Researcher: An aromatic residue marks this site: a phenylalanine at the end of a target helix, just ahead of a histidine and a proline. The target is a SocA-like antitoxin protein with a Panacea domain, from Euryarchaeota, and the design is a 73-residue minibinder.

Target sequence: MAQEFHDENDLKTIEYLILLILGKAGGEISVLHLQKIFFFLWKFHPEVRKLLEFVPHLKGPFSDDLDDSIKNPLYVVGCWKYLPPKNKSQAERAKGGYLVITDKGRETYKKLIEGLRKKALEDKDALALISAVELIVPLYSKLSWDELLFLLYTDETNKEYSIKSELSRDILKNAESIVNRLVRKGVITEDMKDALIQRAKNARWII

Starting binder: SERIREIAEQLENLAEVPPVDLEMVFFIVGLFLSKEEREELWKLARERYRERFGEGSEAAKRLERLAKKYFGV

Modelled complex:
Amino acid sequence: MAQEFHDENDLKTIEYLILLILGKAGGEISVLHLQKIFFFLWKFHPEVRKLLEFVPHLKGPFSDDLDDSIKNPLYVVGCWKYLPPKNKSQAERAKGGYLVITDKGRETYKKLIEGLRKKALEDKDALALISAVELIVPLYSKLSWDELLFLLYTDETNKEYSIKSELSRDILKNAESIVNRLVRKGVITEDMKDALIQRAKNARWII
Amino acid sequence: SERIREIAEQLENLAEVPPVDLEMVFFIVGLFLSKEEREELWKLARERYRERFGEGSEAAKRLERLAKKYFGV
């Protein structure tokens, strides 16, 4: 395990952030998407950086402490269920299962978001956290597992995670297919296609 | 539009928290917006940043470089 001991407050914060993201995602999210949204927050927000460590992993950046909190919450109990991968396909294995919000979770989420919005009126860190979650969760939720990993691996600041990933070579090799799918889905516009393909070309030589 | 104004506020709020990797943020936001939306967003965000950080500041210069790189403005 990356960390053997946790403050009660740290574990509470991690578990409330899981619920915040799950609720903003509409009540269902894959473990992969949740891990990568937390990675975004971790790179961005100093208080999230203090809570967790992310290491290079076979499926990209990963936090063992976050995985433990997903599967065995201690403080925000009964707010979601962890479900394992649905089948043996590559897509389902990459997702690593998913969370489904409960009725208790929806009720707790409503109180959580209401309280955070009030805190954000006076606390810049709370305002930035809510803003980041509200920005990134809807965008990442539009992406399939390979599209999400593609965007992460084409970011030059993530080079060390791309090198350790077993998936990065195949994903970057398939860049044209992935970008074309993103355009067909209407997730990105045609004018962004060349920029993404160029980013993928730049990333491939680091492997 | 109301969505673009909301995103402009979110970018302003994110710029307040050091240390922030705004490159990743501008990349993600730029991917999901049309060219017209990116132009509208930058117009709103630039005005907010110039008022908050000062025209010609290092913060404003950084944000303009990021907008050029990822929004094409």
């Amino acid at each position: 395990m990356a960390q053997e001991f946790h403050d009660e407050n740290d574990l509470k914060t991690i578990e409330y952030l899981i619920l915040l993201i799950l609720g903003k995602a509409g009540g269902e999210i894959s473990v992969l998407h949740l891990q990568k949204i937390f990675f975004f927050l971790w790179k961005f927000h100093p208080e999230v950086r203090k809570l967790l460590e992310f290491v290079p992993h076979l499926k990209g950046p990963f936090s063992d402490d976050l995985d433990d909190s997903i599967k065995n919450p201690l403080y925000v109990v009964g707010c979601w269920k962890y479900l394992p991968p649905k089948n043996k396909s590559q897509a389902e294995r990459a997702k690593g299962g998913y969370l489904v919000i409960t009725d208790k979770g929806r009720e707790t989420y409503k109180k959580l978001i209401e309280g955070l919005r009030k805190k954000a009126l006076e606390d810049k860190d709370a305002l930035a956290l809510i803003s980041a979650v509200e920005l990134i969760v809807p965008l990442y939720s539009k992406l399939s597992w390979d599209e999400l990993l593609f965007l992460l691996y084409t970011d030059e600041t993530n080079k060390e995670y791309s090198i350790k990933s077993e998936l990065s070579r195949d994903i970057l090799k398939n860049a044209e297919s992935i970008v074309n799918r993103l355009v067909r889905k209407g997730v990105i516009t045609e004018d962004m296609k060349d920029a993404l393909i160029q980013r993928a070309k730049n990333a491939r030589w680091i492997i | 539009s109301e969505r673009i104004r909301e995103i402009a506020e979110q970018l302003e709020n994110l710029a307040e928290v050091p240390p922030v990797d705004l490159e990743m943020v501008f990349f993600i936001v730029g991917l999901f917006l049309s060219k017209e939306e990116r132009e509208e967003l930058w117009k709103l965000a630039r005005e907010r940043y110039r008022e908050r950080f000062g025209e010609g500041s290092e913060a404003a210069k950084r944000l303009e470089r990021l907008a050029k790189k990822y929004f094409g403005v």

How does the binder sit against that residue, Phe44?

Modeller: All the structures and outcomes here come from computation, not measurement. The binder's Leu14, in helix 1, and Val20, in the following loop, rest against the target's Phe44. Binder helix 2 covers a hydrophobic surface that includes the target's Phe40, Leu139 and Leu151. Each variant is compared with the incumbent, the best design so far.

Researcher: What does Ile7→Asn do in the binder's helix 1?

Modeller: It is predicted to be strongly deleterious. Ile7 lies against the target's Leu135, which Asn hardly reaches, and the binder's Ile28 also loses the target's Leu139. A polar amide is probably poor cover for a leucine.

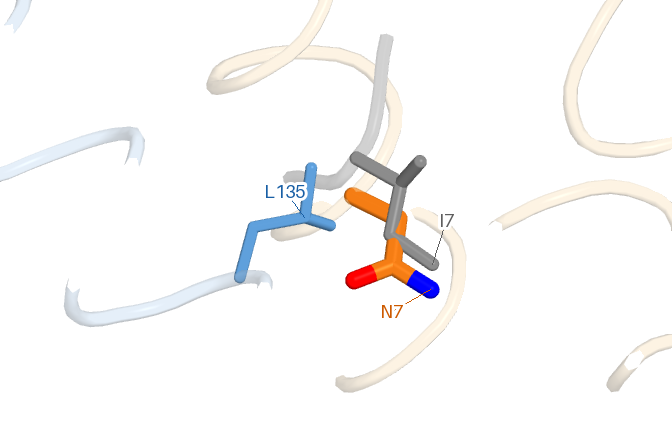
Ile7→Asn beside the target's Leu135, with the old side chain gray, the new one orange and target residues blue. These views use one predicted model apiece and draw its polar contacts as dashes; the text goes by what most predictions agree on, which may be fewer bonds.

Researcher: And Leu33→Ser, in the loop after helix 2?

Modeller: That is predicted to be deleterious. Both side chains only graze the target's Thr189, so direct contact explains little. The binder's Ile7 and Ile28 lose the target's Leu135 and Tyr140 respectively, suggesting that Leu33 helps hold the helices in position.

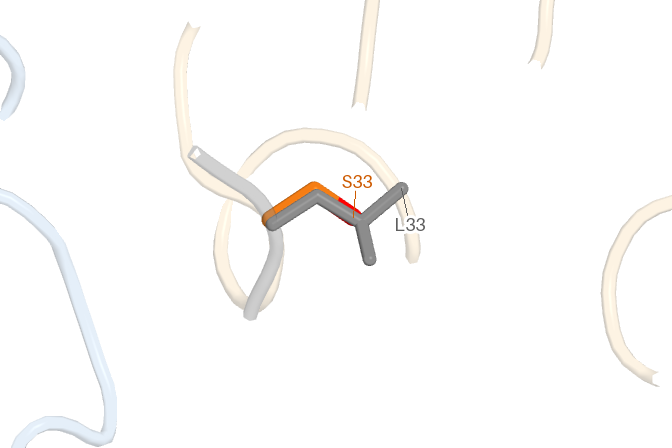
Leu33→Ser, with no target residue near enough to draw.

Researcher: How about Val17→Phe, at the end of helix 1?

Modeller: The mutation is predicted to be neutral, so the incumbent stays. The ring keeps valine's contacts with the target's Pro46 and Ala128 and adds His45, Lys124 and Asp125. However, the binder's Val25 leaves the target's Phe40 and Ile28 leaves Leu139, which may cancel the gain.

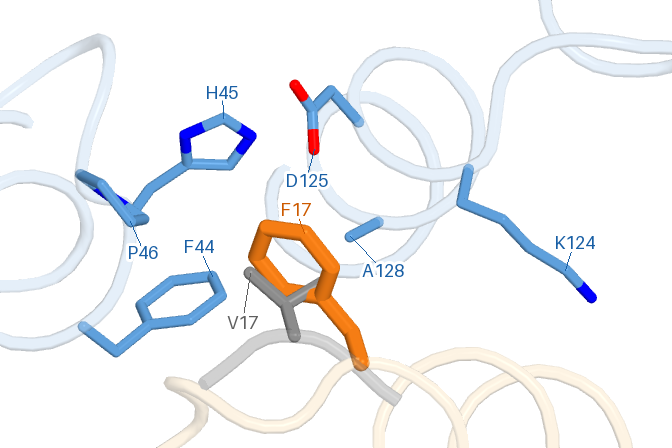
Val17→Phe among the target's His45, Pro46, Lys124, Asp125 and Ala128.

Researcher: What about Asn13→Arg + Pro19→Ser, in helix 1 and the loop beyond it?

Modeller: Together they are predicted to be severely deleterious. In the incumbent, Asn13 touches the target's Leu127 and hydrogen-bonds to Ser131, while Pro19 brushes Phe44 and Pro46. The variant cannot be placed reliably on the target. Losing that hydrogen bond or loosening the loop could each be responsible.

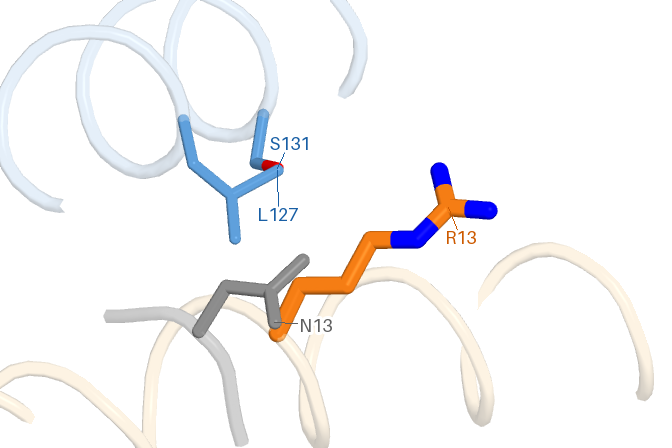
Asn13→Arg with the target's Leu127 and Ser131.

Researcher: Take Pro19→Phe + Val29→Ile, the second in helix 2.

Modeller: This pair is predicted to be deleterious. Phe19 reaches the target's His45, Pro46 and Ala128, and Ile29 meets Leu135 as valine does. Although the binder's Ile28 gains the target's Phe40, its Ile7, Val17 and Val25 all lose contacts. The added bulk may unseat the binder, but neither mutation can be singled out.

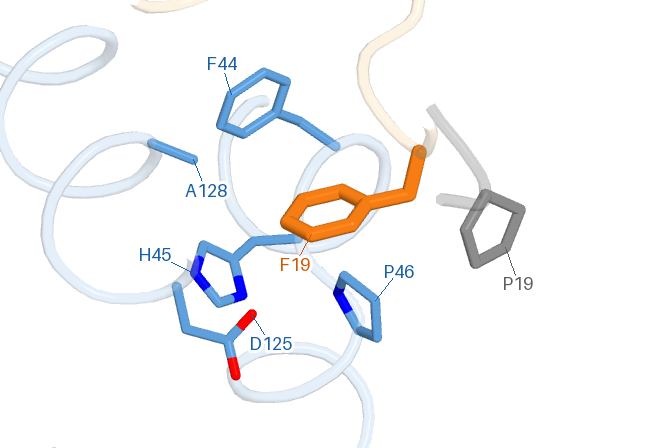
Pro19→Phe near the target's His45, Pro46 and Ala128.

Researcher: What happens with the neighbouring loop mutation, Pro18→Tyr?

Modeller: It is predicted to be beneficial and becomes the incumbent. Proline only skims the target's Pro46, whereas tyrosine lies against Phe44, His45 and Pro46 and hydrogen-bonds to His45. A ring with a polar tip seems well matched to this partly aromatic, partly polar corner. The binder's Glu16 and Val17 also gain the target's Lys124, though Leu14, Val17 and Val20 give up some packing.

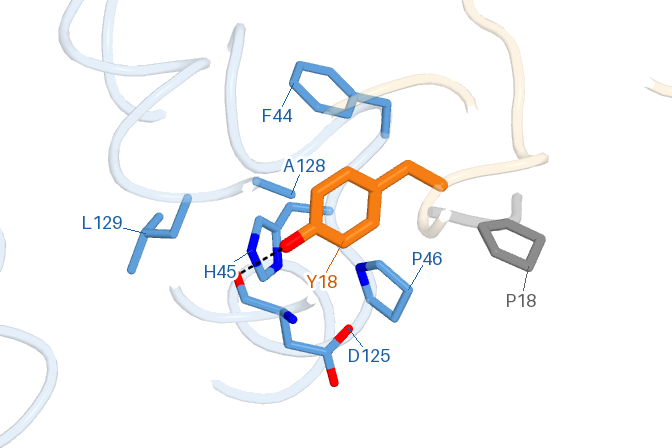
Pro18→Tyr beside the target's Phe44, His45 and Pro46.

Researcher: With Tyr18 in place, how does Gln10→Leu + Phe27→Glu fare, in helices 1 and 2?

Modeller: The combination is predicted to be strongly deleterious. Leu10 retains the target's Ser131 and Leu135 and adds Glu134. Glu27 forms a salt bridge with the target's Arg199, but abandons the ring's packing on Leu151 and Leu196 and sits near the negative Asp155. Lost packing and repulsion are plausible causes, although Leu10 may contribute.

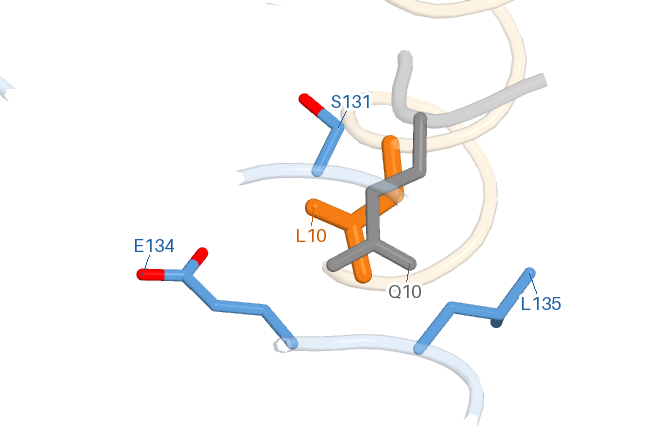
Gln10→Leu with the target's Ser131, Glu134 and Leu135.

Researcher: And Val20→Met in the loop + Phe27→Leu?

Modeller: This variant is predicted to be deleterious. Neither Val20 in the incumbent nor Met20 holds a lasting contact with the target. Leu27 touches the target's Asp155 and Arg199 but misses Leu151 and Leu196, so it may be too short to replace the ring. An indirect effect of Met20 remains possible.

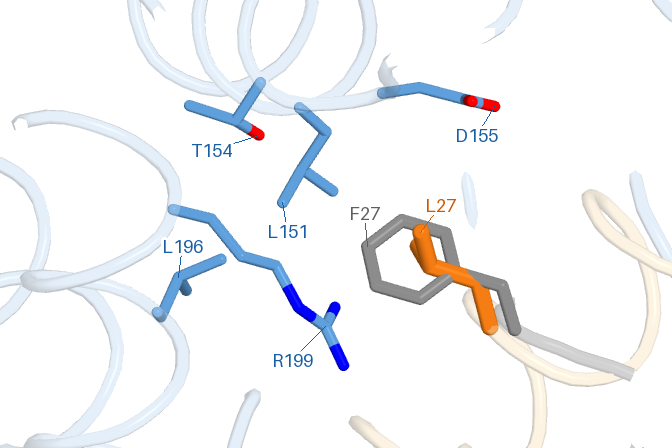
Phe27→Leu near the target's Leu151, Asp155, Leu196 and Arg199.

Researcher: What does Phe27→Arg do by itself?

Modeller: Arginine is predicted to be neutral, and Phe27 is kept. In place of the ring's hydrophobic contacts, it hydrogen-bonds to the target's Thr154 and the backbone of Leu151, and forms a salt bridge with Asp155. These apparently offset both the nearby positive Arg199 and the binder's Leu31 losing the target's Leu151 and Ile188. The pocket seems to accept either aromatic packing or a well-placed polar network.

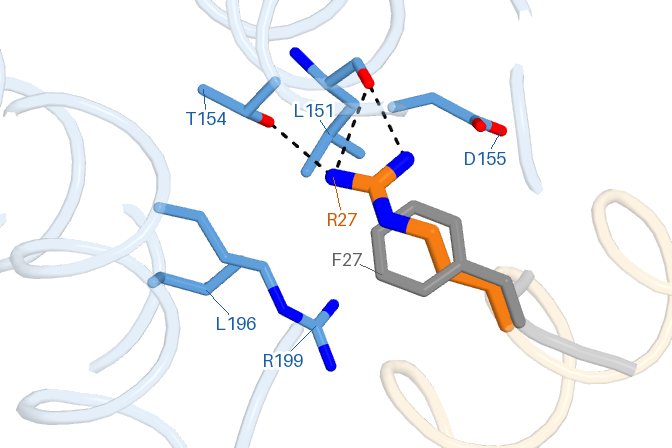
Phe27→Arg with the target's Leu151, Thr154, Asp155 and Arg199.

Researcher: Back in helix 1, what about Leu14→Met?

Modeller: Methionine is predicted to be beneficial and is carried forward. Leucine contacts the target's Phe44, Ala128 and Ala132. Methionine keeps Phe44 and Ala132, gives up Ala128, and reaches Phe40 and Ser131. Its longer, unbranched chain probably follows the shape of this hydrophobic recess more closely.

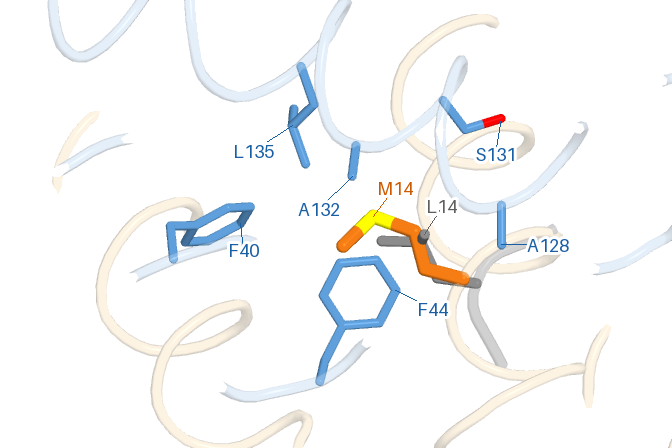
Leu14→Met among the target's Phe40, Phe44, Ser131 and Ala132.

Researcher: How does the charge reversal Glu16→Lys fare in the same helix?

Modeller: It is predicted to be neutral, leaving Glu16 in place. The salt bridge to the target's Lys124 disappears, and lysine makes only glancing contact with Lys124 and Leu127. The binder's Val17 and Tyr18 lose some packing too. The bridge may be worth little because water competes for both charges.

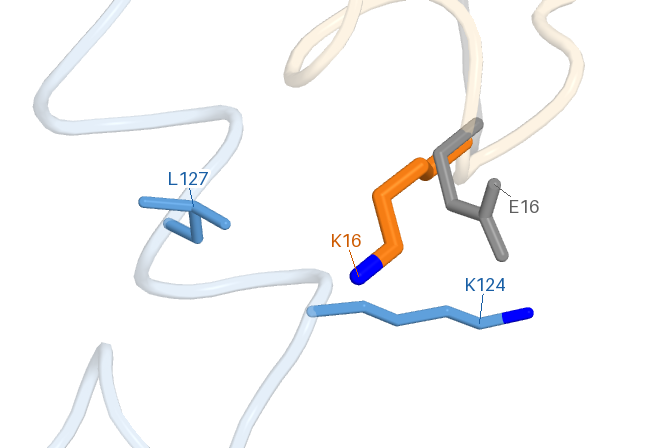
Glu16→Lys near the target's Lys124 and Leu127.

Researcher: What about Val17→Ser + Leu31→Ile, the latter in helix 2?

Modeller: The pair is predicted to be neutral and is not adopted. Ser17 exchanges packing on the target's Pro46, Lys124 and Ala128 for a hydrogen bond to Asp125. Ile31 meets the target's Leu151 and Leu196 just as leucine does. These look like even trades, though opposing effects could be hidden.

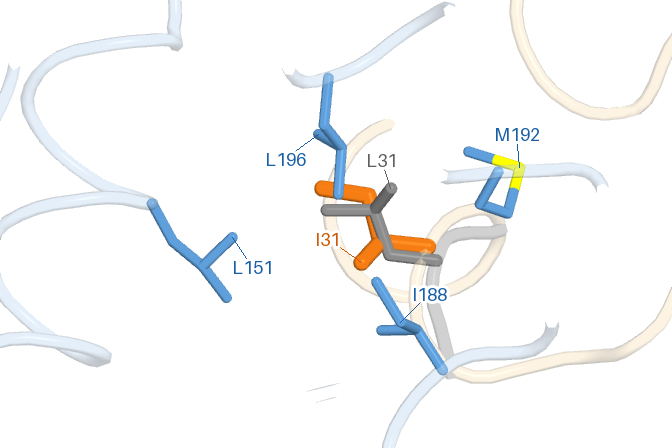
Leu31→Ile with the target's Leu151, Ile188, Met192 and Leu196.

Researcher: What does Met14→Tyr do?

Modeller: Tyrosine here is predicted to be strongly deleterious. It keeps the target's Ala132 but loses Phe40, Phe44 and Ser131, and the binder's Ile7 and Gln10 both come away from the target's Leu135. A rigid ring with a hydroxyl probably cannot enter the recess that methionine fills, and so displaces helix 1.

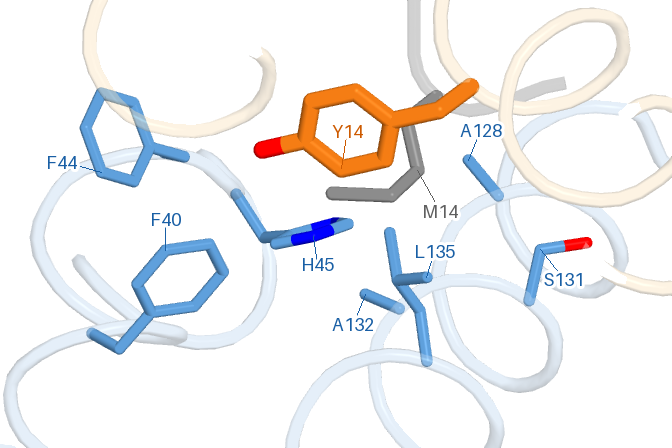
Met14→Tyr among the target's Phe40, Phe44, Ser131 and Ala132.

Researcher: And Tyr18→Met + Val29→Phe?

Modeller: That combination is predicted to be heavily deleterious. Met18 holds the target's Phe44 and His45 but not Pro46, while Phe29 adds Leu139 to its contact with Leu135. Despite some new contacts elsewhere, the binder's Val25 loses the target's Phe40 and Ile28 loses Tyr140. Removing the ring at 18, crowding helix 2 at 29, or both could account for it.

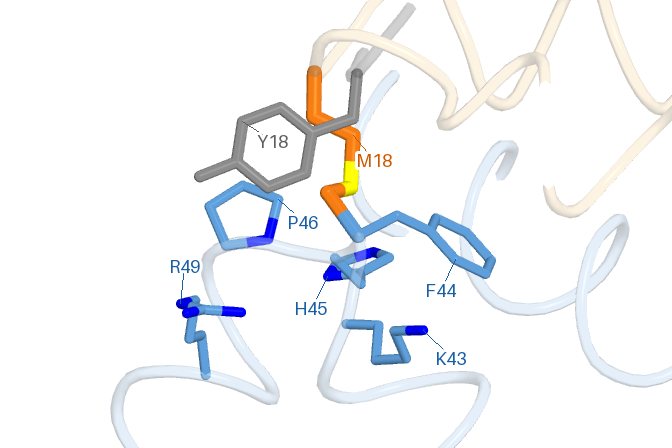
Tyr18→Met beside the target's Phe44, His45 and Pro46.

Researcher: What comes of Asp21→Asn, just before helix 2, + Leu31→Ile?

Modeller: Together they are predicted to be beneficial, and both enter the incumbent. Asp21 touches the target's Phe44 and forms a salt bridge with Arg49. Asn21 keeps the packing and replaces the bridge with a hydrogen bond to the backbone of Phe44, which its amide can donate. Ile31 keeps the target's Leu151 and Leu196, and the binder's Met14 gains Leu135. The hydrogen bond is an appealing explanation, but neither mutation appears alone, so the credit belongs to the pair.

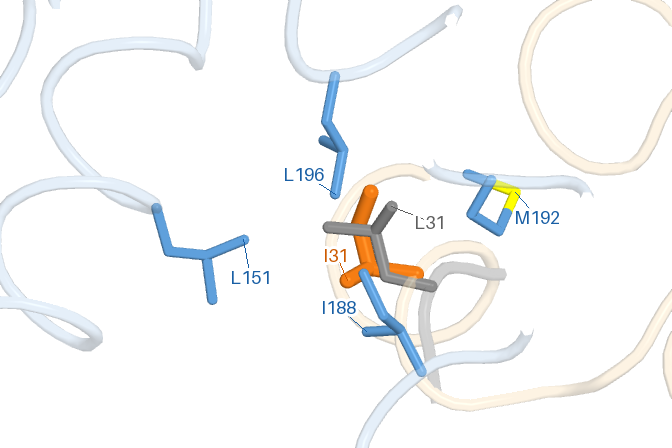
Leu31→Ile against the target's Leu151 and Leu196.

Researcher: How about Ile31→Phe + Phe32→Trp, side by side in helix 2?

Modeller: The larger pair is predicted to be deleterious. Phe31 adds the target's Leu182 to Leu151 and Leu196. Trp32 keeps Leu139, Lys142 and Val187 but loses Leu143 and Leu151. The two together may overfill the patch, though their separate effects are unknown.

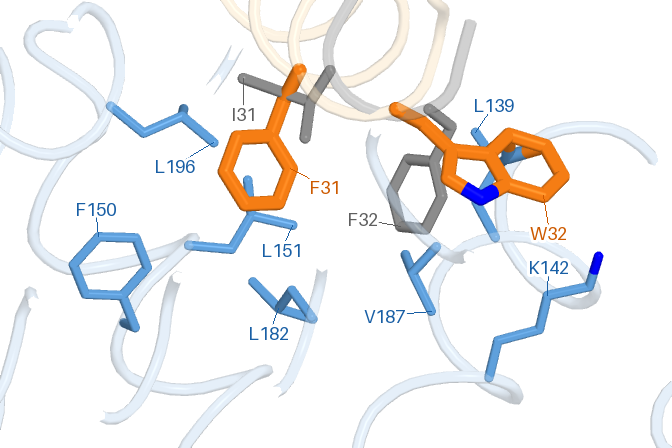
Ile31→Phe + Phe32→Trp with the target's Leu139, Lys142, Leu151, Leu182, Val187 and Leu196.

Researcher: What about Met14→Gln + Lys35→His, the second in helix 3?

Modeller: This variant is predicted to be severely deleterious, and no dependable bound arrangement emerges. In the incumbent, Met14 nestles against the target's Phe44, Ser131, Ala132 and Leu135, while Lys35 scarcely meets Asp191. A polar amide in that hydrophobic recess is the likelier problem, but His35 cannot be excluded.

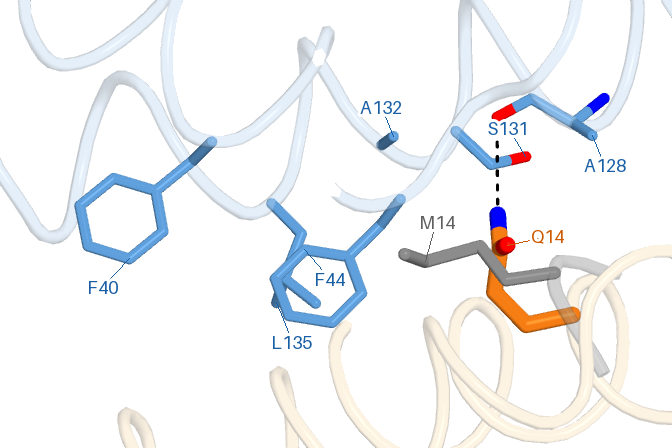
Met14→Gln among the target's Phe44, Ser131, Ala132 and Leu135.

Researcher: And Val17→Ser on its own?

Modeller: It is predicted to be neutral, so valine stays. Serine swaps packing on the target's Lys124 and Ala128 for a hydrogen bond to the backbone of Lys124, and the binder's Tyr18 picks up Ala128. Since phenylalanine is also tolerated, position 17 seems undemanding.

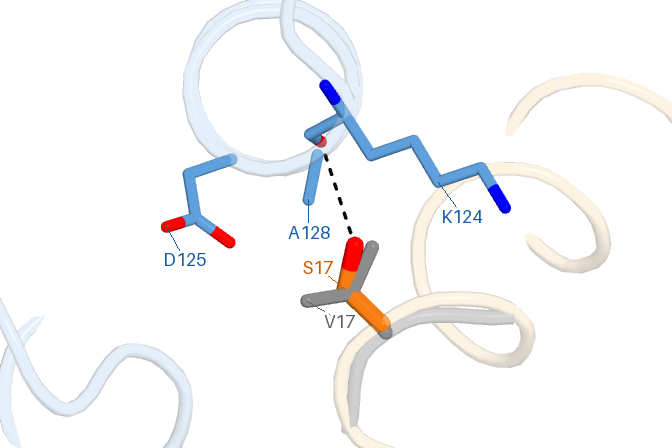
Val17→Ser near the target's Lys124, Asp125 and Ala128.

Researcher: Which design comes out best overall?

Modeller: The one carrying Leu14→Met + Pro18→Tyr + Asp21→Asn + Leu31→Ile. It is predicted to be far better than the start, with a confidently modelled interface.

Final binder: SERIREIAEQLENMAEVYPVNLEMVFFIVGIFLSKEEREELWKLARERYRERFGEGSEAAKRLERLAKKYFGV

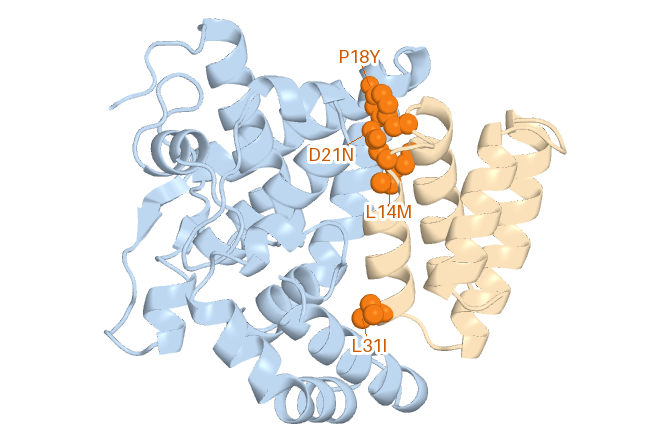
The whole final complex, with the target pale blue, the binder pale orange and side chains that differ from the start as orange spheres.

Researcher: So what does this target want from a binder?

Modeller: The predictions favor close cover around the target's Phe44: a flexible hydrophobic side chain at binder position 14 and tyrosine at 18. Asparagine at 21, bonded to the target backbone, is favored together with isoleucine at 31. They also favor keeping Ile7 on the target's Leu135 and leucine at 33, despite its slight contact. In helix 2, Met24, Val25 and Ile28 cover the target's Phe40, while Ile31 and Phe32 cover the patch around Leu151. Position 27 takes phenylalanine or arginine, and 16 and 17 allow some freedom.

The predictions argue against asparagine at 7, serine at 33 and tyrosine at 14. On the weaker evidence of paired mutations, they also discourage glutamine at 14, glutamate or leucine at 27, replacing Asn13 or Pro19, and extra bulk at 29, 31 and 32.